# Designing a minibinder for a VapC family ribonuclease

The target is a VapC toxin family PIN domain ribonuclease from Planctomycetia.

Target sequence: MRLLLDTNRYGDVVNRDREVIERLQVATEVWLPLVVLGEIRAGFALGSRRSKNERRLAEFLQFQGVGVLLPDEETARHYAEIAADLRRQGSPIPTNDIWIAAQALQHNLTLDTRDEHFRKVPGLKLWKA

Starting binder: HNGLTMAEYIYQVWPLYDLEDIVEMLEELKKKADKEDREIAEEIIKKSKELYERLKGNPKLLEKVSKMVGKALKLADKGEYKKALEVVEEVQKN

In silico complex, binder last:
Amino acid sequence: MRLLLDTNRYGDVVNRDREVIERLQVATEVWLPLVVLGEIRAGFALGSRRSKNERRLAEFLQFQGVGVLLPDEETARHYAEIAADLRRQGSPIPTNDIWIAAQALQHNLTLDTRDEHFRKVPGLKLWKA
Amino acid sequence: HNGLTMAEYIYQVWPLYDLEDIVEMLEELKKKADKEDREIAEEIIKKSKELYERLKGNPKLLEKVSKMVGKALKLADKGEYKKALEVVEEVQKN
């Protein structure tokens, strides 16, 4: 199972959600999109435990099969197709979520998220709880 | 790392960072406290470290203890050091 996480799922790992952690343990690949990493770190900058939070994130990224996924020009093509389709549907989603969906489609990853608005993206694989 | 799986590491190691934060905050409060309250704060720190060490490898109990020690920190922050110590001592008895 090859997973892409959103920001809230990383939060579930930090909160030691047993089902999420067990799912990540058996996954062959676990990816954080760059925009998700930005959102996670923006949350650290607003809090009071930044050094400990950065340490946890660094350790998470060092686990076998865990990494950061960088966008490229192909990601931008997927982004444009998703954005246009959502606009035609009248179902806009936040800009960062379009980037997340674009990377999931580009790399054929299953998006592990609690956010139901991702159901609006055609062809997107979503992990089912 | 340390031969632990991802799950074992998150359950057993990450809670120690919470303990480090609690200890740091209690050390700062101790500097502002009178002599009696400083001695109580030192005892809270000592007992909290002992609880964490004893409960390594038991994530449900470690999570519960972390919440209880966090409660003790809040009481100490209000100047209620004796009540804070009582919270930690009740957890230690179990």
């Amino acid at each position: 199972m090859r997973l892409l996480l959103d920001t809230n799922r990383y939060g579930d790992v930090v909160n030691r959600d047993r089902e999420v952690i067990e799912r990540l343990q058996v996954a062959t690949e676990v990816w954080l999109p760059l925009v998700v990493l930005g959102e996670i770190r923006a949350g650290f900058a607003l809090g009071s435990r930044r050094s400990k939070n950065e340490r946890r994130l660094a350790e998470f990224l060092q686990f076998q099969g865990v990494g950061v996924l960088l966008p490229d020009e192909e990601t931008a093509r997927h982004y444009a197709e998703i954005a246009a389709d959502l606009r035609r549907q009248g179902s806009p989603i936040p800009t960062n979520d379009i980037w997340i969906a674009a990377q999931a489609l580009q790399h054929n990853l299953t998006l592990d998220t609690r956010d139901e608005h991702f159901r609006k993206v055609p062809g997107l694989k979503l992990w089912k709880a | 790392h340390n031969g632990l799986t991802m799950a074992e590491y998150i359950y057993q190691v990450w809670p120690l960072y919470d303990l480090e934060d609690i200890v740091e905050m209690l050390e700062e409060l101790k500097k502002k406290a009178d002599k009696e309250d400083r001695e109580i704060a030192e005892e809270i720190i000592k007992k909290s470290k002992e609880l964490y060490e004893r409960l390594k490898g038991n994530p449900k109990l470690l999570e519960k203890v972390s919440k209880m020690v966090g409660k003790a920190l809040k009481l100490a922050d209000k100047g209620e050091y004796k009540k804070a110590l009582e919270v930690v001592e009740e957890v230690q008895k179990n």

Every structure and binding effect here is computed, not measured.

## Mutant 1

Problem: Which is predicted to bind more strongly, the Tyr9 to Val mutant or the parent sequence?

Solution: The parent, by a wide margin. Tyr9, in the binder's first helix, hydrogen bonds to target Glu59 and rests against Glu59 and Phe63. Valine is shorter and has no hydroxyl, which may explain the loss, but the mutant's placement is too uncertain to read its contacts.

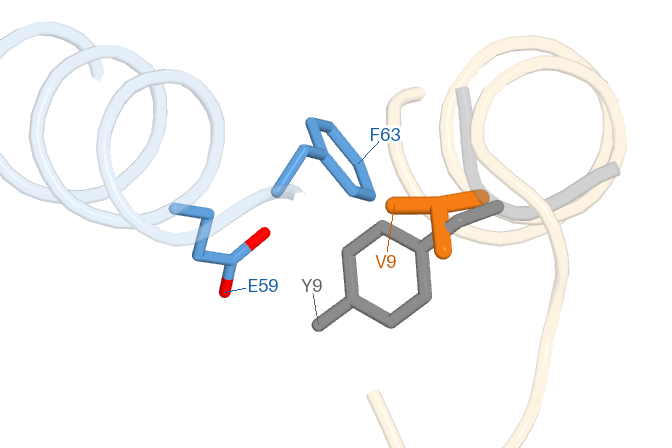
Tyr9 to Val beside target Glu59 and Phe63, with the old side chain gray, the new one orange and target residues blue. These views use one predicted model apiece and draw its polar contacts as dashes; the text counts only contacts that most of the models share.

## Mutant 2

Problem: Is Asp21 to Trp expected to improve binding, or is it a liability?

Solution: Neither; it looks neutral, so Asp21 stays. This first-helix aspartate forms salt bridges with target Arg49 and Lys52. Tryptophan instead lies against both and against Ser48, hydrogen bonding to the Ser48 backbone. The added packing seems to offset the lost charge pairing.

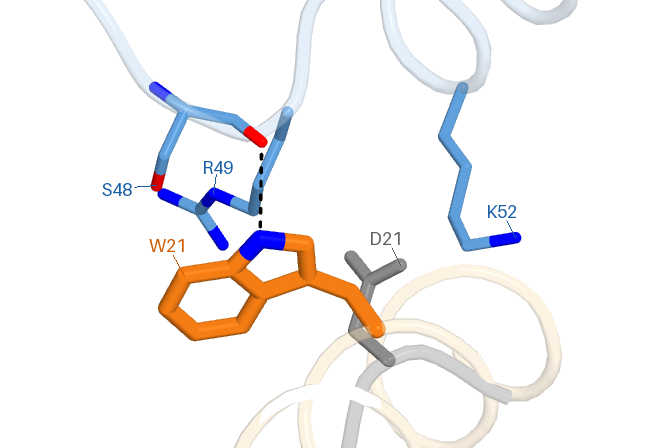
Asp21 to Trp, with target Ser48, Arg49 and Lys52.

## Mutant 3

Problem: Does the Ile10 to Leu mutant gain or lose predicted affinity?

Solution: It loses affinity. Ile10, in the first helix, touches target Arg16 and Phe63, while leucine keeps Phe63 and trades Arg16 for Ile21. New contacts from binder Asp21 and Glu24 to target Arg49 do not compensate. Both side chains are hydrophobic and equal in size, so shape probably matters.

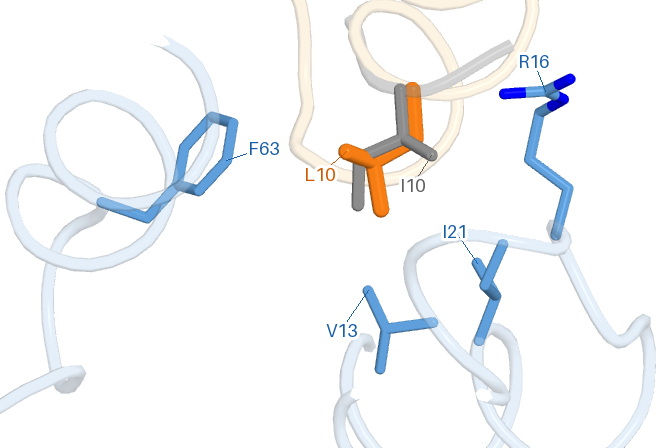
Ile10 to Leu among target Val13, Arg16, Ile21 and Phe63.

## Mutant 4

Problem: Does the Asp34 to Ser mutant outperform the parent sequence?

Solution: No, they are predicted to perform alike, and Asp34 is kept. The position lies in a binder loop, where neither side chain makes lasting contact with the target.

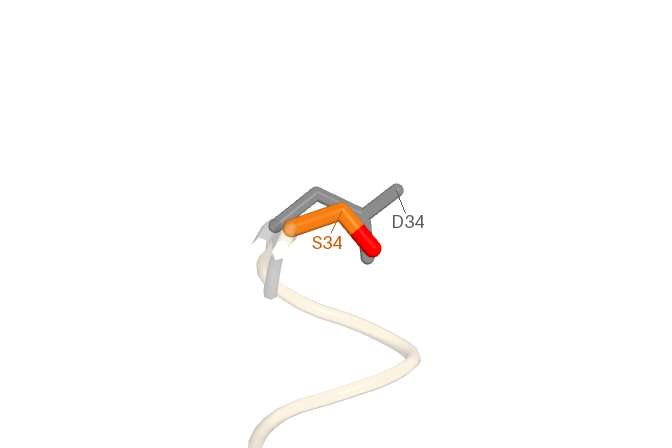
Asp34 to Ser, with the old binder overlaid on the new pose and no target residue near enough to draw.

## Mutant 5

Problem: Would Ala7 to Lys give the target a stronger partner?

Solution: Yes, a stronger one is predicted, and it becomes the parent sequence. Ala7, in the first helix, offers only a backbone hydrogen bond to target Gln25. Lysine keeps that bond, lies along Ile21 and Glu22, and forms a salt bridge with Glu22. These additions apparently outweigh the nearby positive charge of target Arg18.

Elsewhere, binder Tyr11 and Trp14 gain hydrogen bonds to target Arg16, and binder Asp21 pairs with target Arg56, while binder Glu63 loses its salt bridge to Arg16.

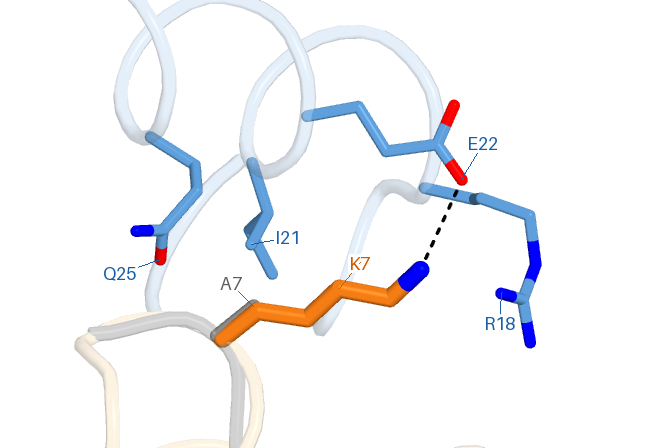
Ala7 to Lys, with target Arg18, Ile21, Glu22 and Gln25.

## Mutant 6

Problem: With Lys7 in place, how does Asp34 to Ser rank against the parent sequence?

Solution: The parent is predicted to bind more strongly. The loop position still has no stable target contact, yet binder Trp14 loses its backbone hydrogen bond to target Arg16, and binder Asp21 its salt bridge to target Arg56. The contacts do not explain how the effect travels.

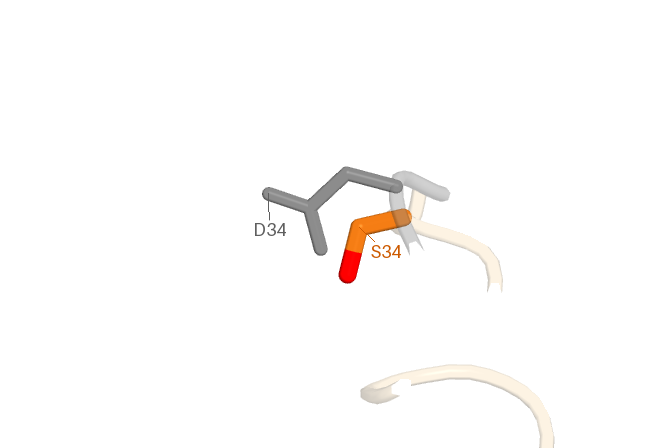
Asp34 to Ser, with the old binder superimposed on the new pose and no target residue within drawing range.

## Mutant 7

Problem: Does Lys67 to Gln help or hinder binding?

Solution: It is a predicted liability. Lys67, in the binder's third helix, leans on target Arg16, and glutamine loses that contact. Binder Ser66 and Trp14 also lose hydrogen bonds to Arg16, and binder Asp21 parts from target Arg56. Lysine's long chain may help hold Arg16 in position despite their like charges.

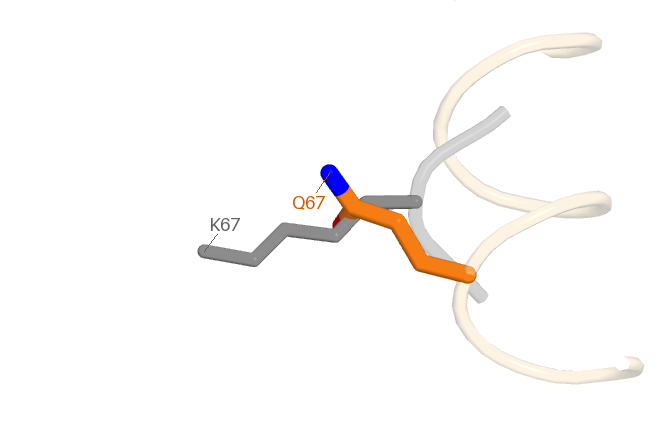
Lys67 to Gln, with the old binder laid over the new pose and no target residue close enough to show.

## Mutant 8

Problem: On the Lys7 parent sequence, does Tyr9 to Val raise or lower affinity?

Solution: It lowers predicted affinity. Valine still touches target Phe63 but loses both the packing and the hydrogen bond with Glu59. Binder Met6 also loses its backbone bond to target Gln25, and Lys7 moves from target Ile21 toward Gln25. Both valine mutants suggest that tyrosine's reach and hydroxyl matter here.

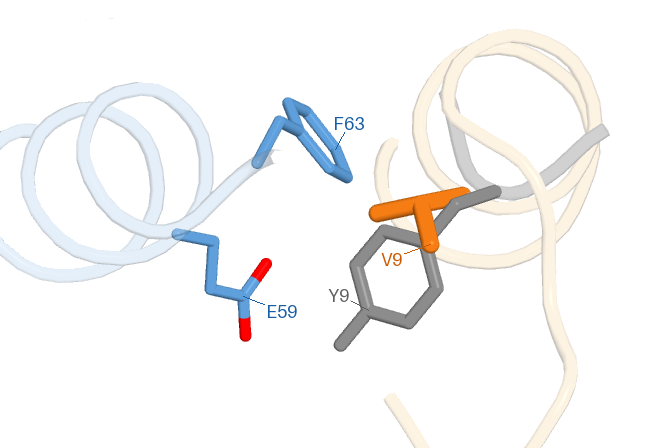
Tyr9 to Val, with target Glu59 and Phe63.

## Mutant 9

Problem: Is the Ser66 to Thr mutant a better binder than the parent sequence?

Solution: No, it underperforms in the prediction. Ser66, in the third helix, hydrogen bonds to target Arg16. Threonine also has a hydroxyl but makes no lasting contact, perhaps because its extra methyl hinders the required orientation. Binder Trp14 and Asp21 again lose their links to target Arg16 and Arg56, respectively.

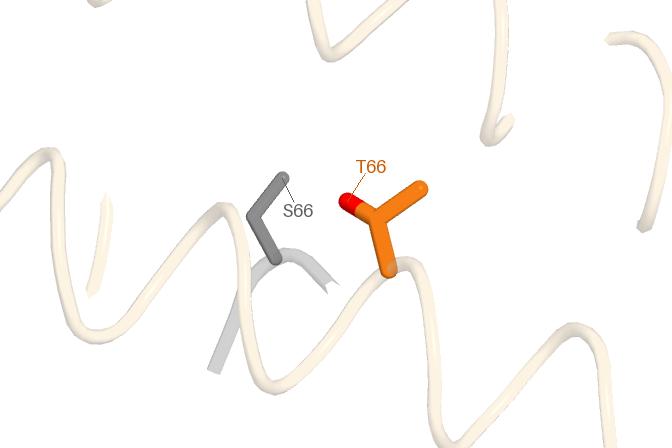
Ser66 to Thr, with the old binder overlaid on the new pose and no target residue near enough to draw.

## Mutant 10

Problem: Does Trp14 to Glu make a stronger partner for the target?

Solution: No, a much weaker one is predicted. Trp14, in the first helix, covers target Val13, Val14, Arg56 and Phe60, hydrogen bonds to Glu59, and bonds through its backbone to Arg16. Glutamate exchanges all of this for a salt bridge with Arg16. Charge pairing seems a poor substitute for covering this largely hydrophobic patch.

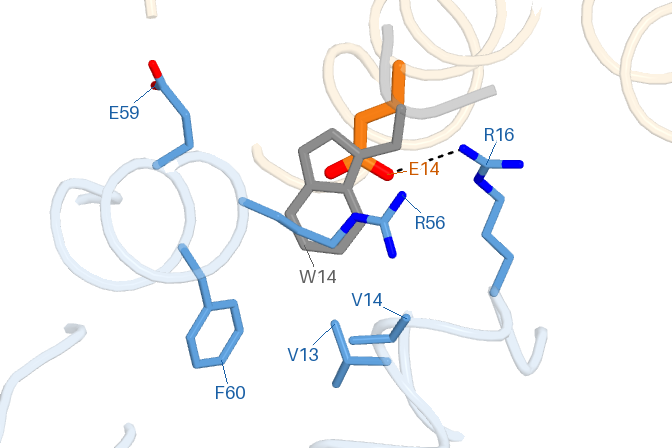
Trp14 to Glu among target Val13, Val14, Arg16, Arg56, Glu59 and Phe60.

## Mutant 11

Problem: Which binds more tightly, the Trp14 to Phe mutant or the parent sequence?

Solution: The parent is predicted to be far stronger. Phenylalanine covers the same patch and also touches target Tyr10, but the hydrogen bonds to Glu59 and Arg16 disappear. Binder Tyr9 also switches its usual bond with Glu59 to that residue's backbone. Hydrophobic packing alone appears insufficient, as phenylalanine lacks tryptophan's ring NH.

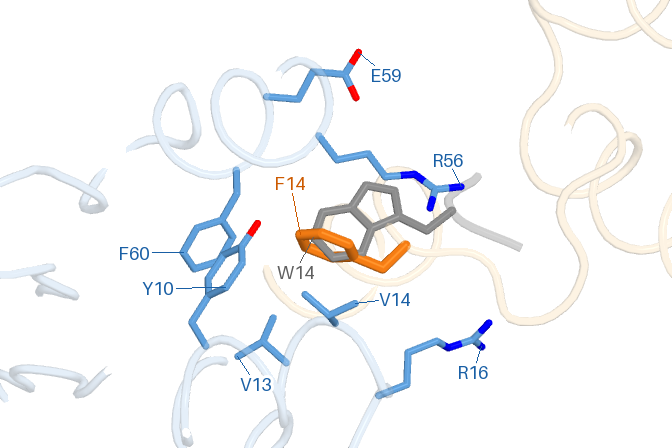
Trp14 to Phe, with target Tyr10, Val13, Val14, Arg16, Arg56, Glu59 and Phe60.

## Mutant 12

Problem: Is Trp14 to His an improvement or a liability?

Solution: It is a severe predicted liability. No reliable bound arrangement emerges, so histidine's contacts are unknown. It can donate a hydrogen bond but has a much smaller ring, suggesting that the site needs tryptophan's breadth as well as its NH.

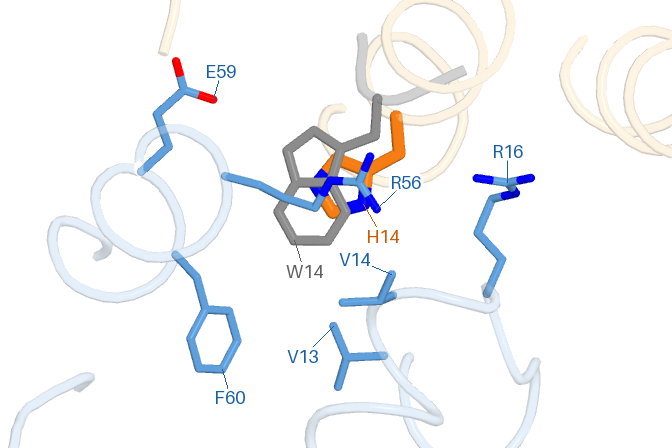
Trp14 to His, with target Val13, Val14, Arg16, Arg56, Glu59 and Phe60.

## Mutant 13

Problem: Does the Tyr17 to Leu mutant gain or lose affinity for the target?

Solution: It is expected to lose affinity. Tyr17, in the first helix, lies across target Arg55, Arg56 and Glu59 and hydrogen bonds to Glu59. Leucine retains only Arg55, presumably for lack of a flat ring and hydroxyl. Binder Tyr11 and Trp14 also lose hydrogen bonds to target Arg16.

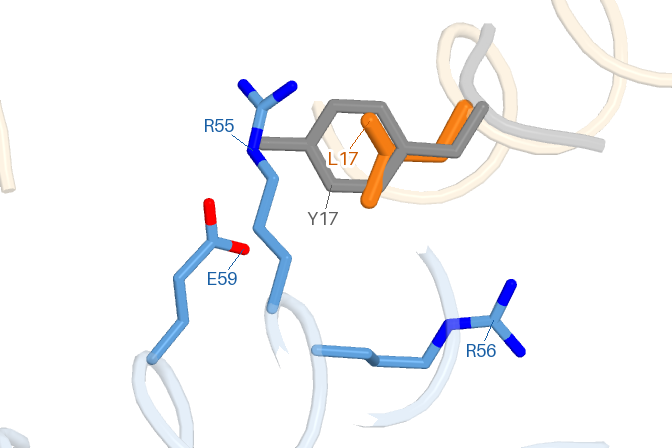
Tyr17 to Leu beside target Arg55, Arg56 and Glu59.

## Mutant 14

Problem: Does the Tyr17 to Asn mutant outperform the parent sequence?

Solution: No, its predicted binding is weaker. Asparagine only grazes target Arg55 and Glu59, and binder Trp14 loses its contact with target Val14 and its backbone bond to Arg16. With the leucine result, this suggests that neither polarity nor hydrophobicity suffices without tyrosine's reach.

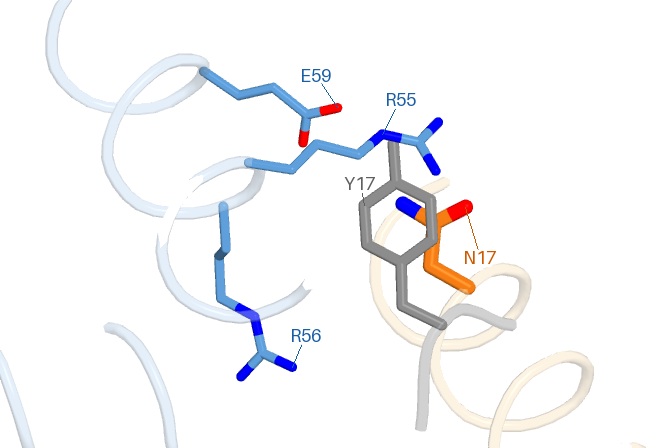
Tyr17 to Asn beside target Arg55, Arg56 and Glu59.

## Mutant 15

Problem: Would the target find a stronger partner in the Leu73 to Ala mutant?

Solution: Yes, a far stronger one is predicted, and it becomes the parent sequence. Leu73, in the third helix, presses against target Arg49, which alanine only brushes. Binder Asp18 gains a salt bridge with Arg49, while binder Lys74 and Asp77 gain hydrogen bonds to target Asn15 and Ser48, respectively. Removing bulk plausibly frees the arginine and lets the third helix settle closer.

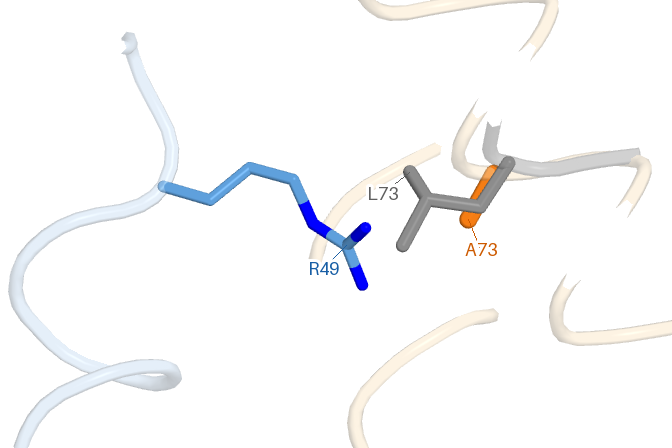
Leu73 to Ala beside target Arg49.

## Mutant 16

Problem: How does Trp14 to Gln rank against the parent sequence, which now carries Lys7 and Ala73?

Solution: The parent has the stronger predicted binding. Glutamine hydrogen bonds to the backbone of target Val13 and touches Arg16, but gives up Val14, Arg56 and Glu59. The binder shifts: its His1 and Asn2 find new bonds to target Val66 and Gln62, while its Met6 loses target Gln25. Again, a smaller polar side chain seems unable to stand in for tryptophan.

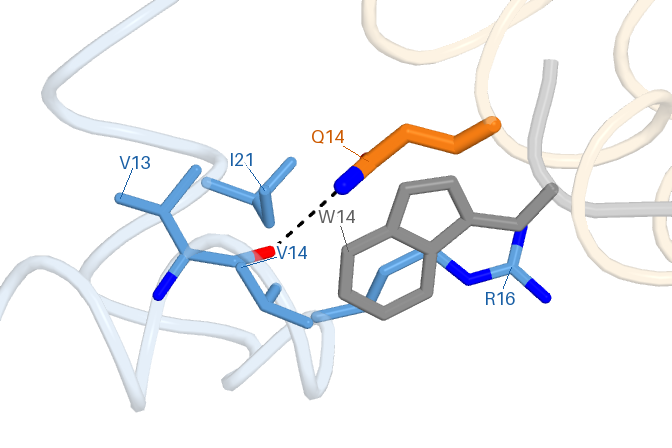
Trp14 to Gln, with the old binder overlaid on the new pose and target Val13, Val14, Arg16 and Ile21 drawn.

## Mutant 17

Problem: Does Pro15 to Trp improve binding or impair it?

Solution: It sharply impairs predicted binding. Pro15, in the first helix, only skims target Arg16, whereas tryptophan sits against it. However, binder Asp18 loses its salt bridge to target Arg49, and binder Lys67 and Glu20 lose packing with target Arg16 and Lys52, respectively. The large ring may crowd the site, or losing proline may reshape the helix.

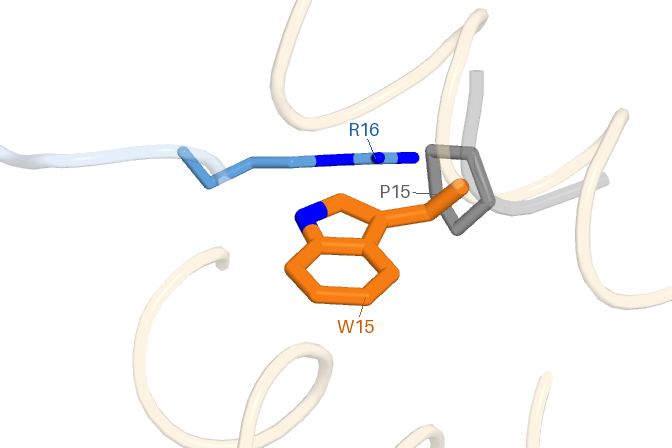
Pro15 to Trp beside target Arg16.

## What this target wants

The best design is mutant 15, carrying the replacements Ala7 to Lys and Leu73 to Ala. It is predicted to bind far better than the starting binder, with a confidently modelled interface.

Final binder: HNGLTMKEYIYQVWPLYDLEDIVEMLEELKKKADKEDREIAEEIIKKSKELYERLKGNPKLLEKVSKMVGKAAKLADKGEYKKALEVVEEVQKN

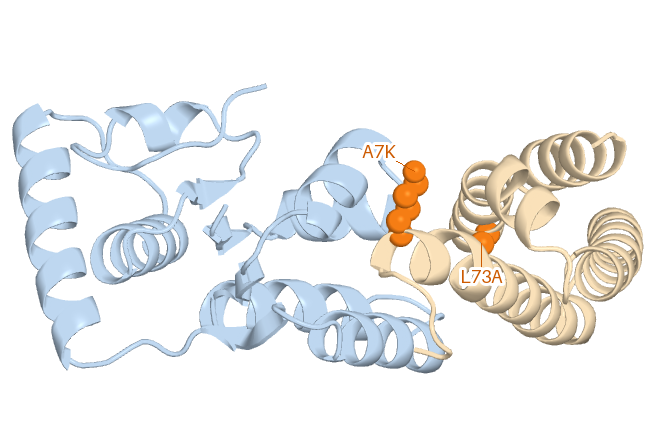
The final complex, with the target pale blue, the binder pale orange and the replaced side chains as orange spheres.

The predictions favor a first helix built around Trp14, Tyr9 and Tyr17, large rings that pack against the target and hydrogen bond to its Glu59. Trp14 looks especially hard to replace. Nearby, binder Met6 and Ile10 supply hydrophobic contact with target Phe63, with isoleucine preferred to leucine at position 10, and Lys7 provides a long, positive side chain for target Glu22.

Farther along, binder Asp18, Glu20, Asp21 and Glu24 meet a positive surface formed by target Arg16, Arg49, Lys52 and Arg56, although position 21 also tolerates tryptophan in the starting binder. In the third helix, the predictions favor Ser66 and Lys67 beside target Arg16, and a small residue at 73, with Lys74 and Asp77 reaching target Asn15 and Ser48.

They argue against shrinking the three aromatic anchors, placing tryptophan at 15 or keeping leucine's bulk at 73. Even a loop replacement away from the interface, such as Asp34 to Ser, can cost predicted affinity once the parent sequence changes.